Engineer: The target is a Peptidase M15A C-terminal domain-containing protein from Gammaproteobacteria: MAEESQQALQQFSANILFPLEQKFHKINITYGFTSFELLKYIKKNSPGEISPERDQHAAHELNSRGNRICKRDGAACDIVVAGYENQMQLIAQYIITELPFDRLYFYGKNRPLHVSFGPLHKRYLYVKERDNNGKRNAGKGDKYRYHFGLLKYSPNSNKN

The starting design is a 73-residue minibinder: MEVRPSPEIRFRVDERDDPVERIPAILYELLSYPGLRATLERDERGRLVVRVELSDDVDVVINADGETVVERR

Modelled complex:
């Protein structure tokens, strides 16, 4: 499946990376495509740091038994935009409003974000960042769209 | 045991004129190596390039034609 991985990365680049470069210029890729061989190396040397079954960095790669590693099609990168190292919420806002992403994981204004492109185009948003008291907030939905400035007023959502 | 040869031509990096198609093939190859950090940017002529940090003061810049330039900071 290396050919399918290359094609997925090409589609991810055309739909996500290149528009980001055109808008913001220097795009630092901090974690990108992960081949099966790279995954074996990472699992041997740093086994607790990745979620390859879901994170789309090795979405079309096959293990030695010929089985898919990731449950999801597509491709993903973790990125930081030069000049926005402490304003990454602006990058997330742009991706959410302008680009055809599959999943976006936002970890805070001063952290790399994860973005994927895939055939399901779920537009799934996951936010895991610290609030004013240092506590992380995780979830999805309209309150996180408000966080990125996509709603004019905070929704009167319950605190489920 | 896996006996497949390396993916010598799998990304099909060829003599395409469109840098938008060649840059993803370059990224695919580079991001298969552990620990590499890459930056997508443009050179002084406005062409898309991939910058790879080799050390604290040395970068490699790869353009869409596959040409490399070593730059020392």
């Amino acid at each position: 499946m290396a050919e399918e991985s290359q094609q997925a990365l090409q589609q991810f680049s055309a739909n996500i990376l290149f528009p980001l470069e055109q808008k913001f210029h220097k795009i630092n890729i901090t974690y990108g495509f992960t081949s099966f061989e790279l995954l074996k190396y990472i699992k041997k040397n740093s086994p607790g740091e990745i979620s390859p079954e879901r994170d789309q960095h090795a979405a079309h790669e096959l293990n030695s038994r010929g089985n898919r590693i990731c449950k999801r099609d597509g491709a993903a990168c973790d990125i930081v935009v030069a000049g926005y190292e402490n304003q990454m919420q602006l990058i997330a806002q742009y991706i959410i409003t302008e680009l055809p992403f599959d999943r976006l994981y936002f970890y805070g204004k001063n952290r790399p974000l994860h973005v994927s492109f895939g055939p399901l185009h779920k537009r799934y948003l996951y936010v895991k960042e610290r609030d004013n008291n240092g506590k992380r907030n995780a979830g999805k939905g309209d309150k996180y769209r408000y966080h990125f400035g996509l709603l004019k007023y905070s929704p009167n959502s319950n605190k489920n | 045991m896996e006996v497949r040869p390396s993916p010598e031509i799998r990304f099909r990096v060829d003599e395409r004129d469109d840098p938008v198609e060649r840059i993803p093939a370059i990224l695919y190859e580079l991001l298969s190596y552990p620990g590499l950090r890459a930056t997508l940017e443009r050179d002084e002529r406005g062409r898309l390039v991939v910058r790879v940090e080799l050390s604290d003061d040395v970068d490699v810049v790869i353009n869409a034609d596959g040409e490399t330039v070593v730059e020392r900071r």

How does it sit?

Analyst: All structures and outcomes here are computed, and none has been confirmed by experiment. The binder's third strand pairs with a target strand, through backbone hydrogen bonds from Ala38 and Leu40 to target Ile29 and Ile27. Alongside it, the binder's first helix lies across target Leu9, Phe18 and Ile29.

Engineer: In that helix, Val20 rests on target Phe18, and Pro24 on target Gln10, Ser13 and Phe18. What about Val20 to Tyr with Pro24 to Asn?

Analyst: Predicted affinity is about unchanged, so the starting design stays. Tyr20 still meets target Phe18, while Asn24 leaves that ring, keeps target Gln10 and hydrogen-bonds to target Ser13. The gain and loss may cancel.

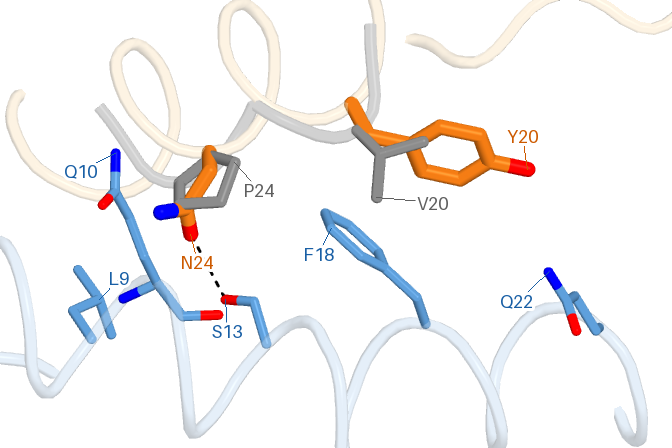
Val20 to Tyr and Pro24 to Asn near target Gln10, Ser13 and Phe18, with old side chains gray, new ones orange and target residues blue. Throughout, dashed lines are the polar contacts of just the one model drawn; the description keeps to bonds found in a majority of the models.

Engineer: And at the same sites, Val20 to Arg with Pro24 to Ser?

Analyst: This mutant outperforms the start in silico and becomes the running best. Arg20 lies against target Phe18, and Ser24 touches only target Gln10. A small polar residue may suit that polar neighbor, but the contacts don't clearly explain the gain.

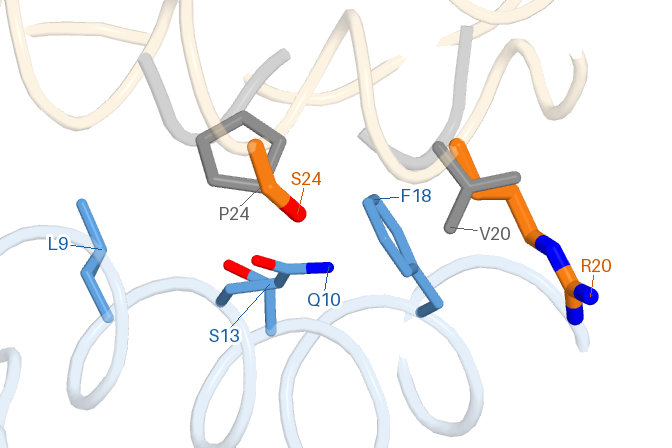
Val20 to Arg and Pro24 to Ser beside target Gln10, Ser13 and Phe18.

Engineer: Helix residue Tyr28 covers target Ala2, Ser5, Gln6 and Leu9. Strand residue Thr39 touches target Lys26 and hydrogen-bonds to target Asn28. How do Tyr28 to Ser and Thr39 to Glu fare?

Analyst: They are expected to reduce affinity. Ser28 only grazes the target helix, Glu39 keeps its neighbors without the hydrogen bond, and the binder shifts. Serine is probably too small to replace the ring, though either swap could be responsible.

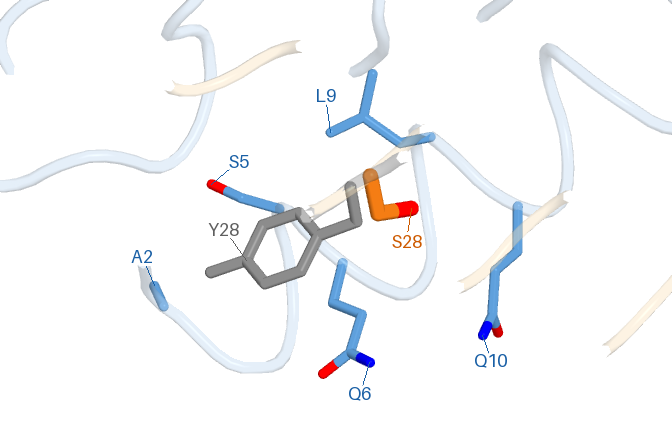
Tyr28 to Ser beside target Ala2, Ser5, Gln6 and Leu9.

Engineer: In the binder's helix, Ile23 contacts target Phe18 and Leu31 contacts target Ile29. What comes of Ile23 to Tyr with Leu31 to Ile?

Analyst: The pair underperforms badly in silico, and no reliable binding pose emerges. Tyrosine's bulk or isoleucine's branching near the backbone might disturb the fit, but there are no contacts to judge by.

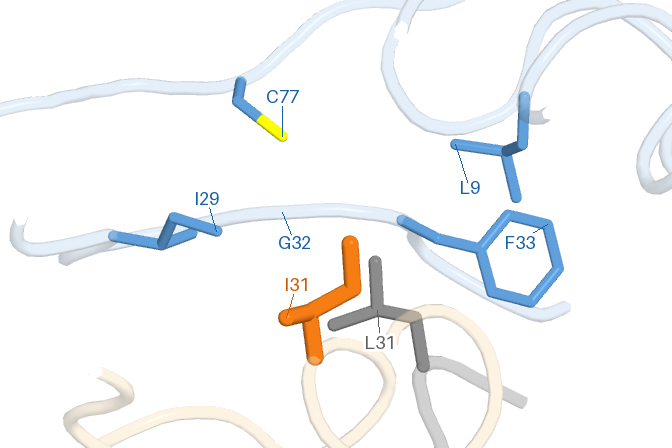
Leu31 to Ile near target Leu9, Ile29 and Phe33.

Engineer: Back to Tyr28 on the target helix and Thr39 at target Asn28. How about Tyr28 to Leu with Thr39 to Ser?

Analyst: That underperforms the running best in silico. Leu28 keeps target Gln6 and Leu9 but misses Ala2 and Ser5, and Ser39 lacks the hydrogen bond. Target Lys26 gains a salt bridge to binder Glu41, but also has the like charge of binder Arg51 nearby. The losses seem to outweigh the bridge.

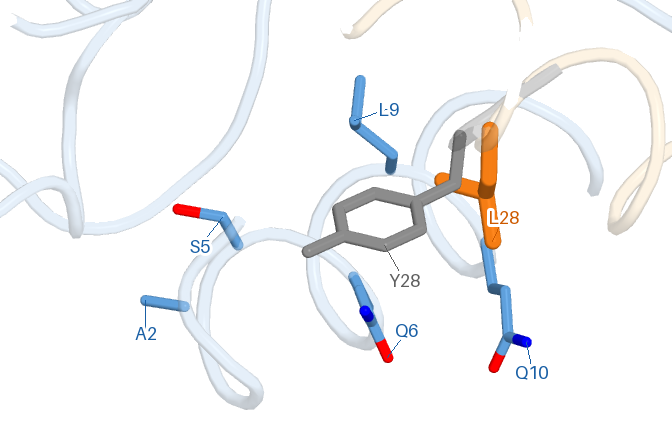
Tyr28 to Leu beside target Ala2, Ser5, Gln6 and Leu9.

Engineer: Arg20 leans on target Phe18, while Leu40, in the paired strand, nestles against target Leu17, Phe18 and Glu21. What do Arg20 to Ser and Leu40 to Phe do?

Analyst: They are expected to reduce affinity sharply. The binder can no longer be placed with confidence. Perhaps a rigid ring doesn't fit leucine's space, although shortening residue 20 could also matter.

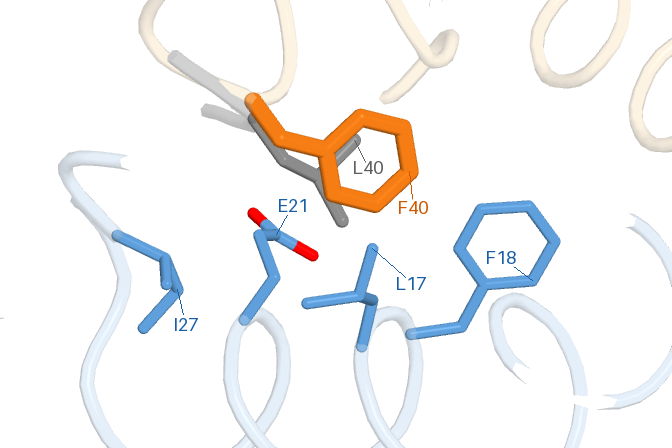
Leu40 to Phe among target Leu17, Phe18, Glu21 and Ile27.

Engineer: Tyr28 spans the start of the target helix, and Ser32, a turn along, touches target Phe33. What about Tyr28 to Arg with Ser32 to Leu?

Analyst: In silico, the mutant underperforms. Leu32 reaches target Met1 as well as Phe33, but Arg28 retains only target Gln6 and Leu9. A flexible, charged chain probably covers this surface less well than a flat ring.

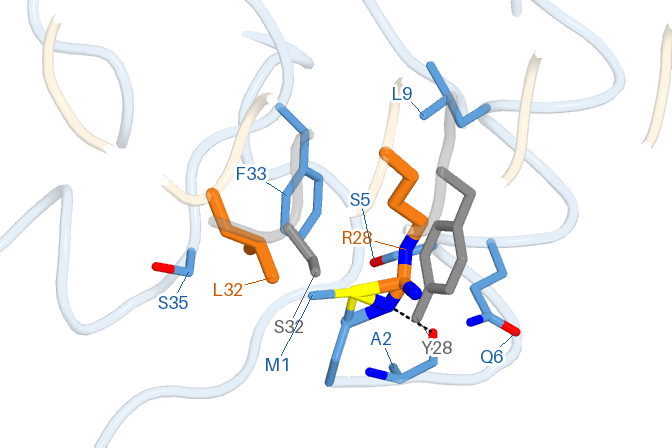
Tyr28 to Arg and Ser32 to Leu near target Met1, Gln6, Leu9 and Phe33.

Engineer: Leu31 touches target Ile29, and Ala38 bonds to that residue's backbone. How do Leu31 to Phe and Ala38 to Val compare?

Analyst: Together they are expected to enhance affinity, and both enter the running best. Phe31 reaches target Leu9, Ile29, Gly32, Phe33 and Cys77, while Val38 preserves the backbone bond. The ring plausibly fills a hydrophobic hollow, though neither swap is tested alone.

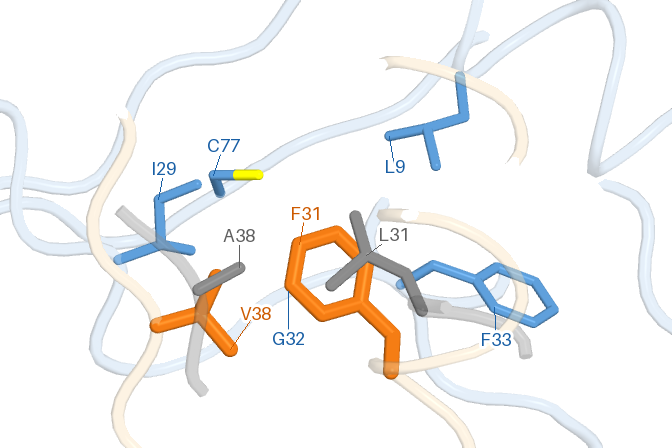
Leu31 to Phe and Ala38 to Val with target Leu9, Ile29, Gly32, Phe33 and Cys77.

Engineer: Tyr28 now also touches target Phe33 and hydrogen-bonds to the backbone of target Ala2, and Thr39 still bonds to target Asn28. What do Tyr28 to Leu and Thr39 to Ser do in this setting?

Analyst: Again they underperform in silico. Leu28 touches target Met1, Gln6, Leu9 and Phe33, but both hydrogen bonds disappear, which likely matters. Binder Glu41 and Arg51 approach target Lys26 as before, and a new bond from Ser24 to target Ser13 doesn't compensate.

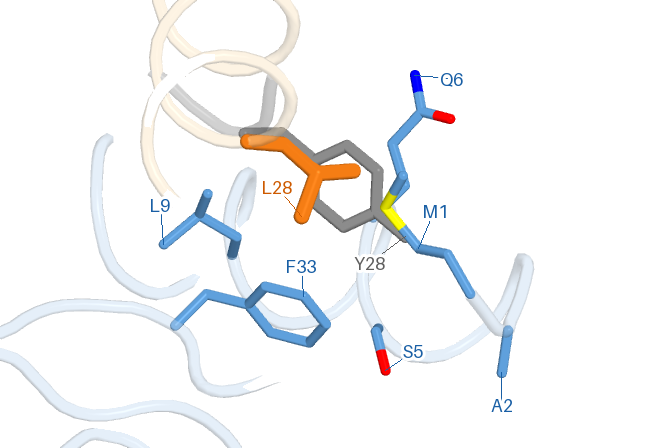
Tyr28 to Leu near target Met1, Ala2, Gln6, Leu9 and Phe33.

Engineer: Phe31 occupies its hollow, and strand residue Arg37 only brushes target Ile29. What follows from Phe31 to Val with Arg37 to Asp?

Analyst: This mutant underperforms by a wide margin in silico. Val31 loses target Leu9 and Cys77, and Tyr28 loses its bond to target Ala2. Asp37 hydrogen-bonds to target Asn28, and Ser24 to target Gln10 and Ser13, but added polar bonds apparently cannot make up for the losses.

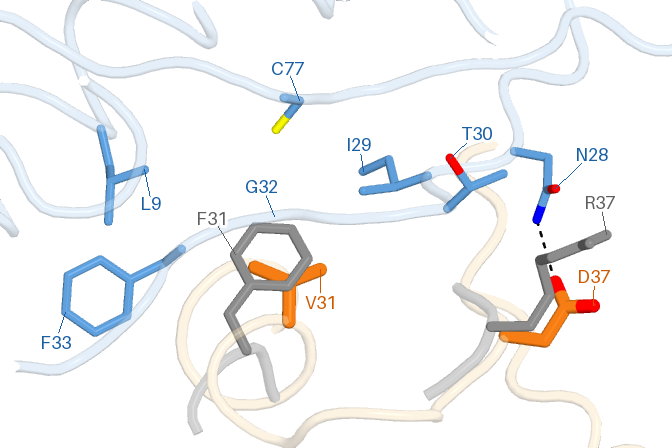
Phe31 to Val and Arg37 to Asp near target Leu9, Asn28, Ile29 and Cys77.

Engineer: And Phe31 to Met in that hollow, with Leu36 to Glu, at a loop position that skims target Ile29?

Analyst: They are expected to reduce affinity greatly. Yet Met31 reaches the same target residues as the ring, Glu36 still skims target Ile29, and Ser24 gains a bond to target Ser13. The contacts don't explain it; methionine's flexibility or a charge replacing a hydrophobic loop residue might.

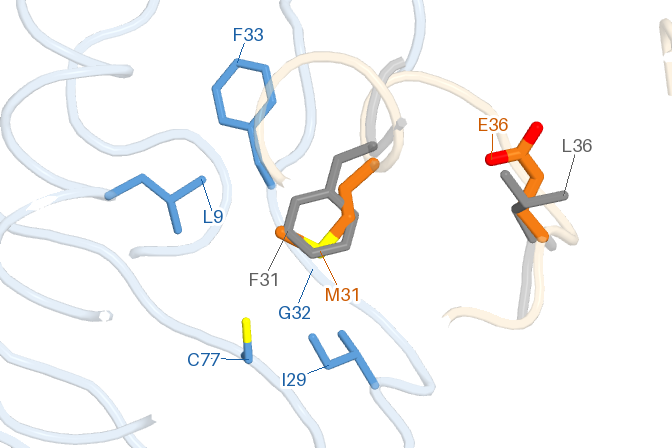
Phe31 to Met and Leu36 to Glu near target Leu9, Ile29, Phe33 and Cys77.

Engineer: Pro5 and Ser6, in the binder's first strand, make no lasting contact with the target. What about Pro5 to Leu and Ser6 to Asn?

Analyst: The mutant outperforms in silico, so both swaps are carried forward. Neither new residue engages the target, though Ser24 gains a hydrogen bond to target Ser13. That bond also appears in losing mutants, so it is a weak explanation. An indirect effect on the binder's fold is possible.

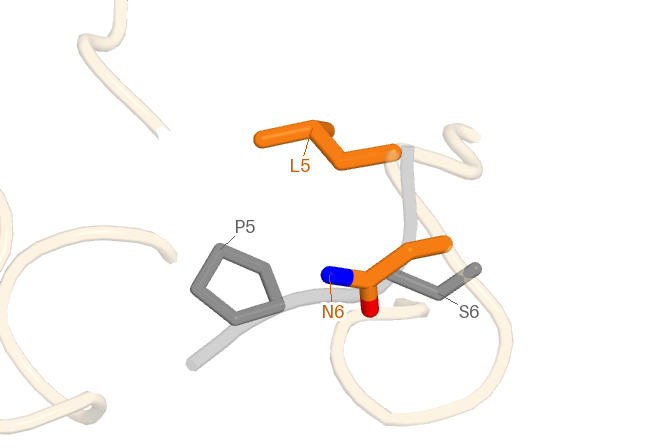
Pro5 to Leu and Ser6 to Asn, with the old binder overlaid on the new pose and no target residue close enough to draw.

Engineer: Helix residue Leu27 sits against target Ile29, and strand residue Glu41 against target Lys26. How does Leu27 to Phe with Glu41 to Val turn out?

Analyst: It underperforms severely in silico, with no dependable pose. The ring might crowd the interface, or removing an acid beside a lysine might be costly.

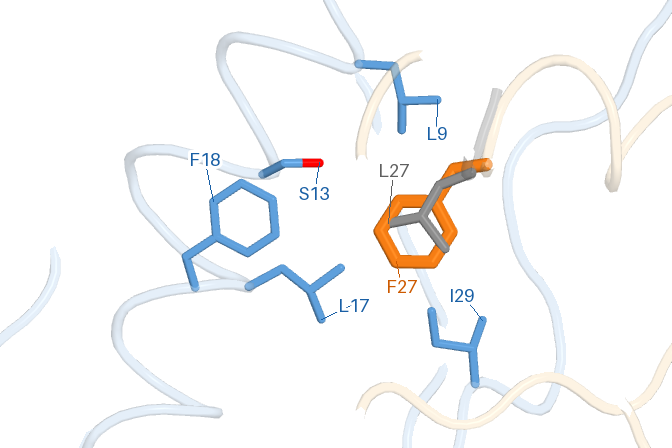
Leu27 to Phe near target Leu9, Leu17, Phe18 and Ile29.

Engineer: Arg20 meets target Phe18, while Ser24 touches target Gln10 and bonds to target Ser13. What about Arg20 to Tyr and Ser24 to Tyr?

Analyst: These swaps are expected to reduce affinity substantially. Both tyrosines touch target Phe18, and Tyr24 bonds to target Gln10 instead of Ser13. Binder Glu21 loses target Gln10, and Tyr28 loses target Ser5 and its bond to target Ala2. Since Tyr20 is tolerated alongside Asn24, bulk at position 24 is the likelier cause.

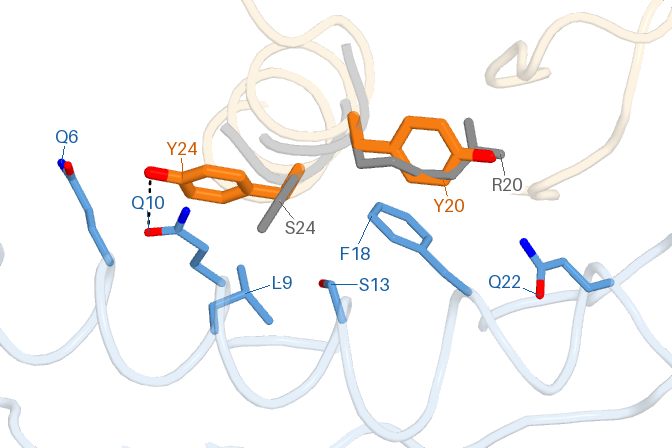
Arg20 to Tyr and Ser24 to Tyr beside target Gln10, Ser13 and Phe18.

Engineer: With Arg20 on target Phe18 and Val38 paired to target Ile29, what do Arg20 to Leu and Val38 to Met change?

Analyst: The mutant is about level in silico, and the running best stays. Both contacts persist, though Ser24 loses its bond to target Ser13 and Thr39 packs less against target Asn28. Position 38 binds through its backbone, which may explain its tolerance.

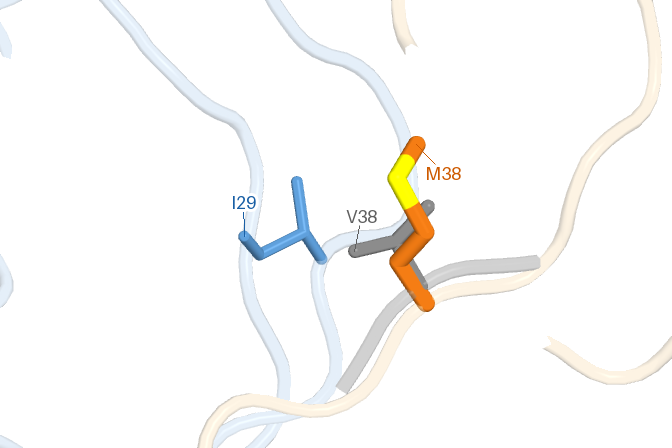
Val38 to Met beside target Ile29.

Engineer: Leu40 lies against target Leu17, Phe18 and Glu21 and pairs with target Ile27, while Glu41 touches target Lys26. How about Leu40 to Asn with Glu41 to Asp?

Analyst: In silico it underperforms heavily, and no trustworthy pose remains. Asparagine probably suits that largely hydrophobic patch poorly, and both new residues generally favor strands less, which could weaken the pairing.

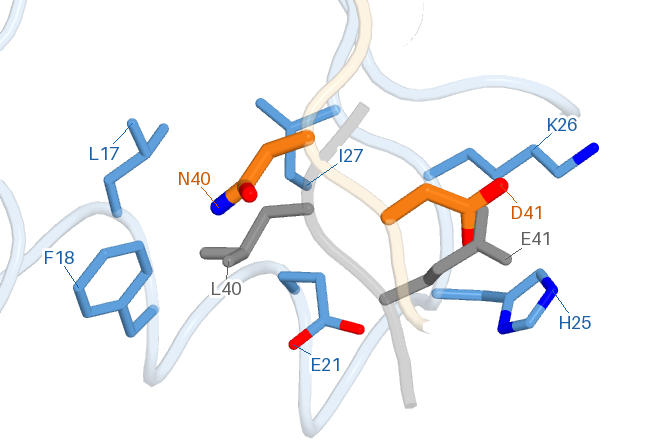
Leu40 to Asn and Glu41 to Asp near target Leu17, Phe18, Lys26 and Ile27.

Engineer: Which design is best overall?

Analyst: The one carrying Pro5 to Leu, Ser6 to Asn, Val20 to Arg, Pro24 to Ser, Leu31 to Phe and Ala38 to Val. It far outperforms the start in silico, with a confidently predicted interface: MEVRLNPEIRFRVDERDDPRERISAILYELFSYPGLRVTLERDERGRLVVRVELSDDVDVVINADGETVVERR

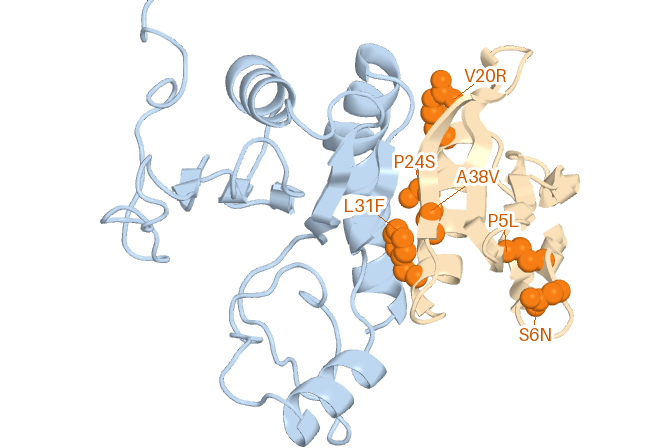
The final complex, with the target pale blue, the binder pale orange and side chains that differ from the start as orange spheres.

Engineer: What does this target want from a binder?

Analyst: The predictions favor a strand paired with target Ile27 and Ile29, beside a helix bearing aromatic side chains. On that helix, Phe31 fills the hollow lined by target Leu9, Ile29, Phe33 and Cys77, while Tyr28 covers the target helix and bonds to its Ala2 backbone. On the strand, they favor Leu40 against target Leu17 and Phe18, and Thr39 bonded to target Asn28. Binder Arg42 keeps a salt bridge to target Glu21, though it is never varied.

A small polar residue suits binder position 24, near target Gln10 and Ser13, while positions 20 and 38 look more forgiving. Binder Leu5 and Asn6 are favored together despite lying off the interface.

The predictions disfavor mutants that remove the rings at binder positions 28 or 31, add aromatic bulk at 23, 24 or 27, or make 40 aromatic or polar. Because the swaps come in pairs, each preference for a single position remains an inference.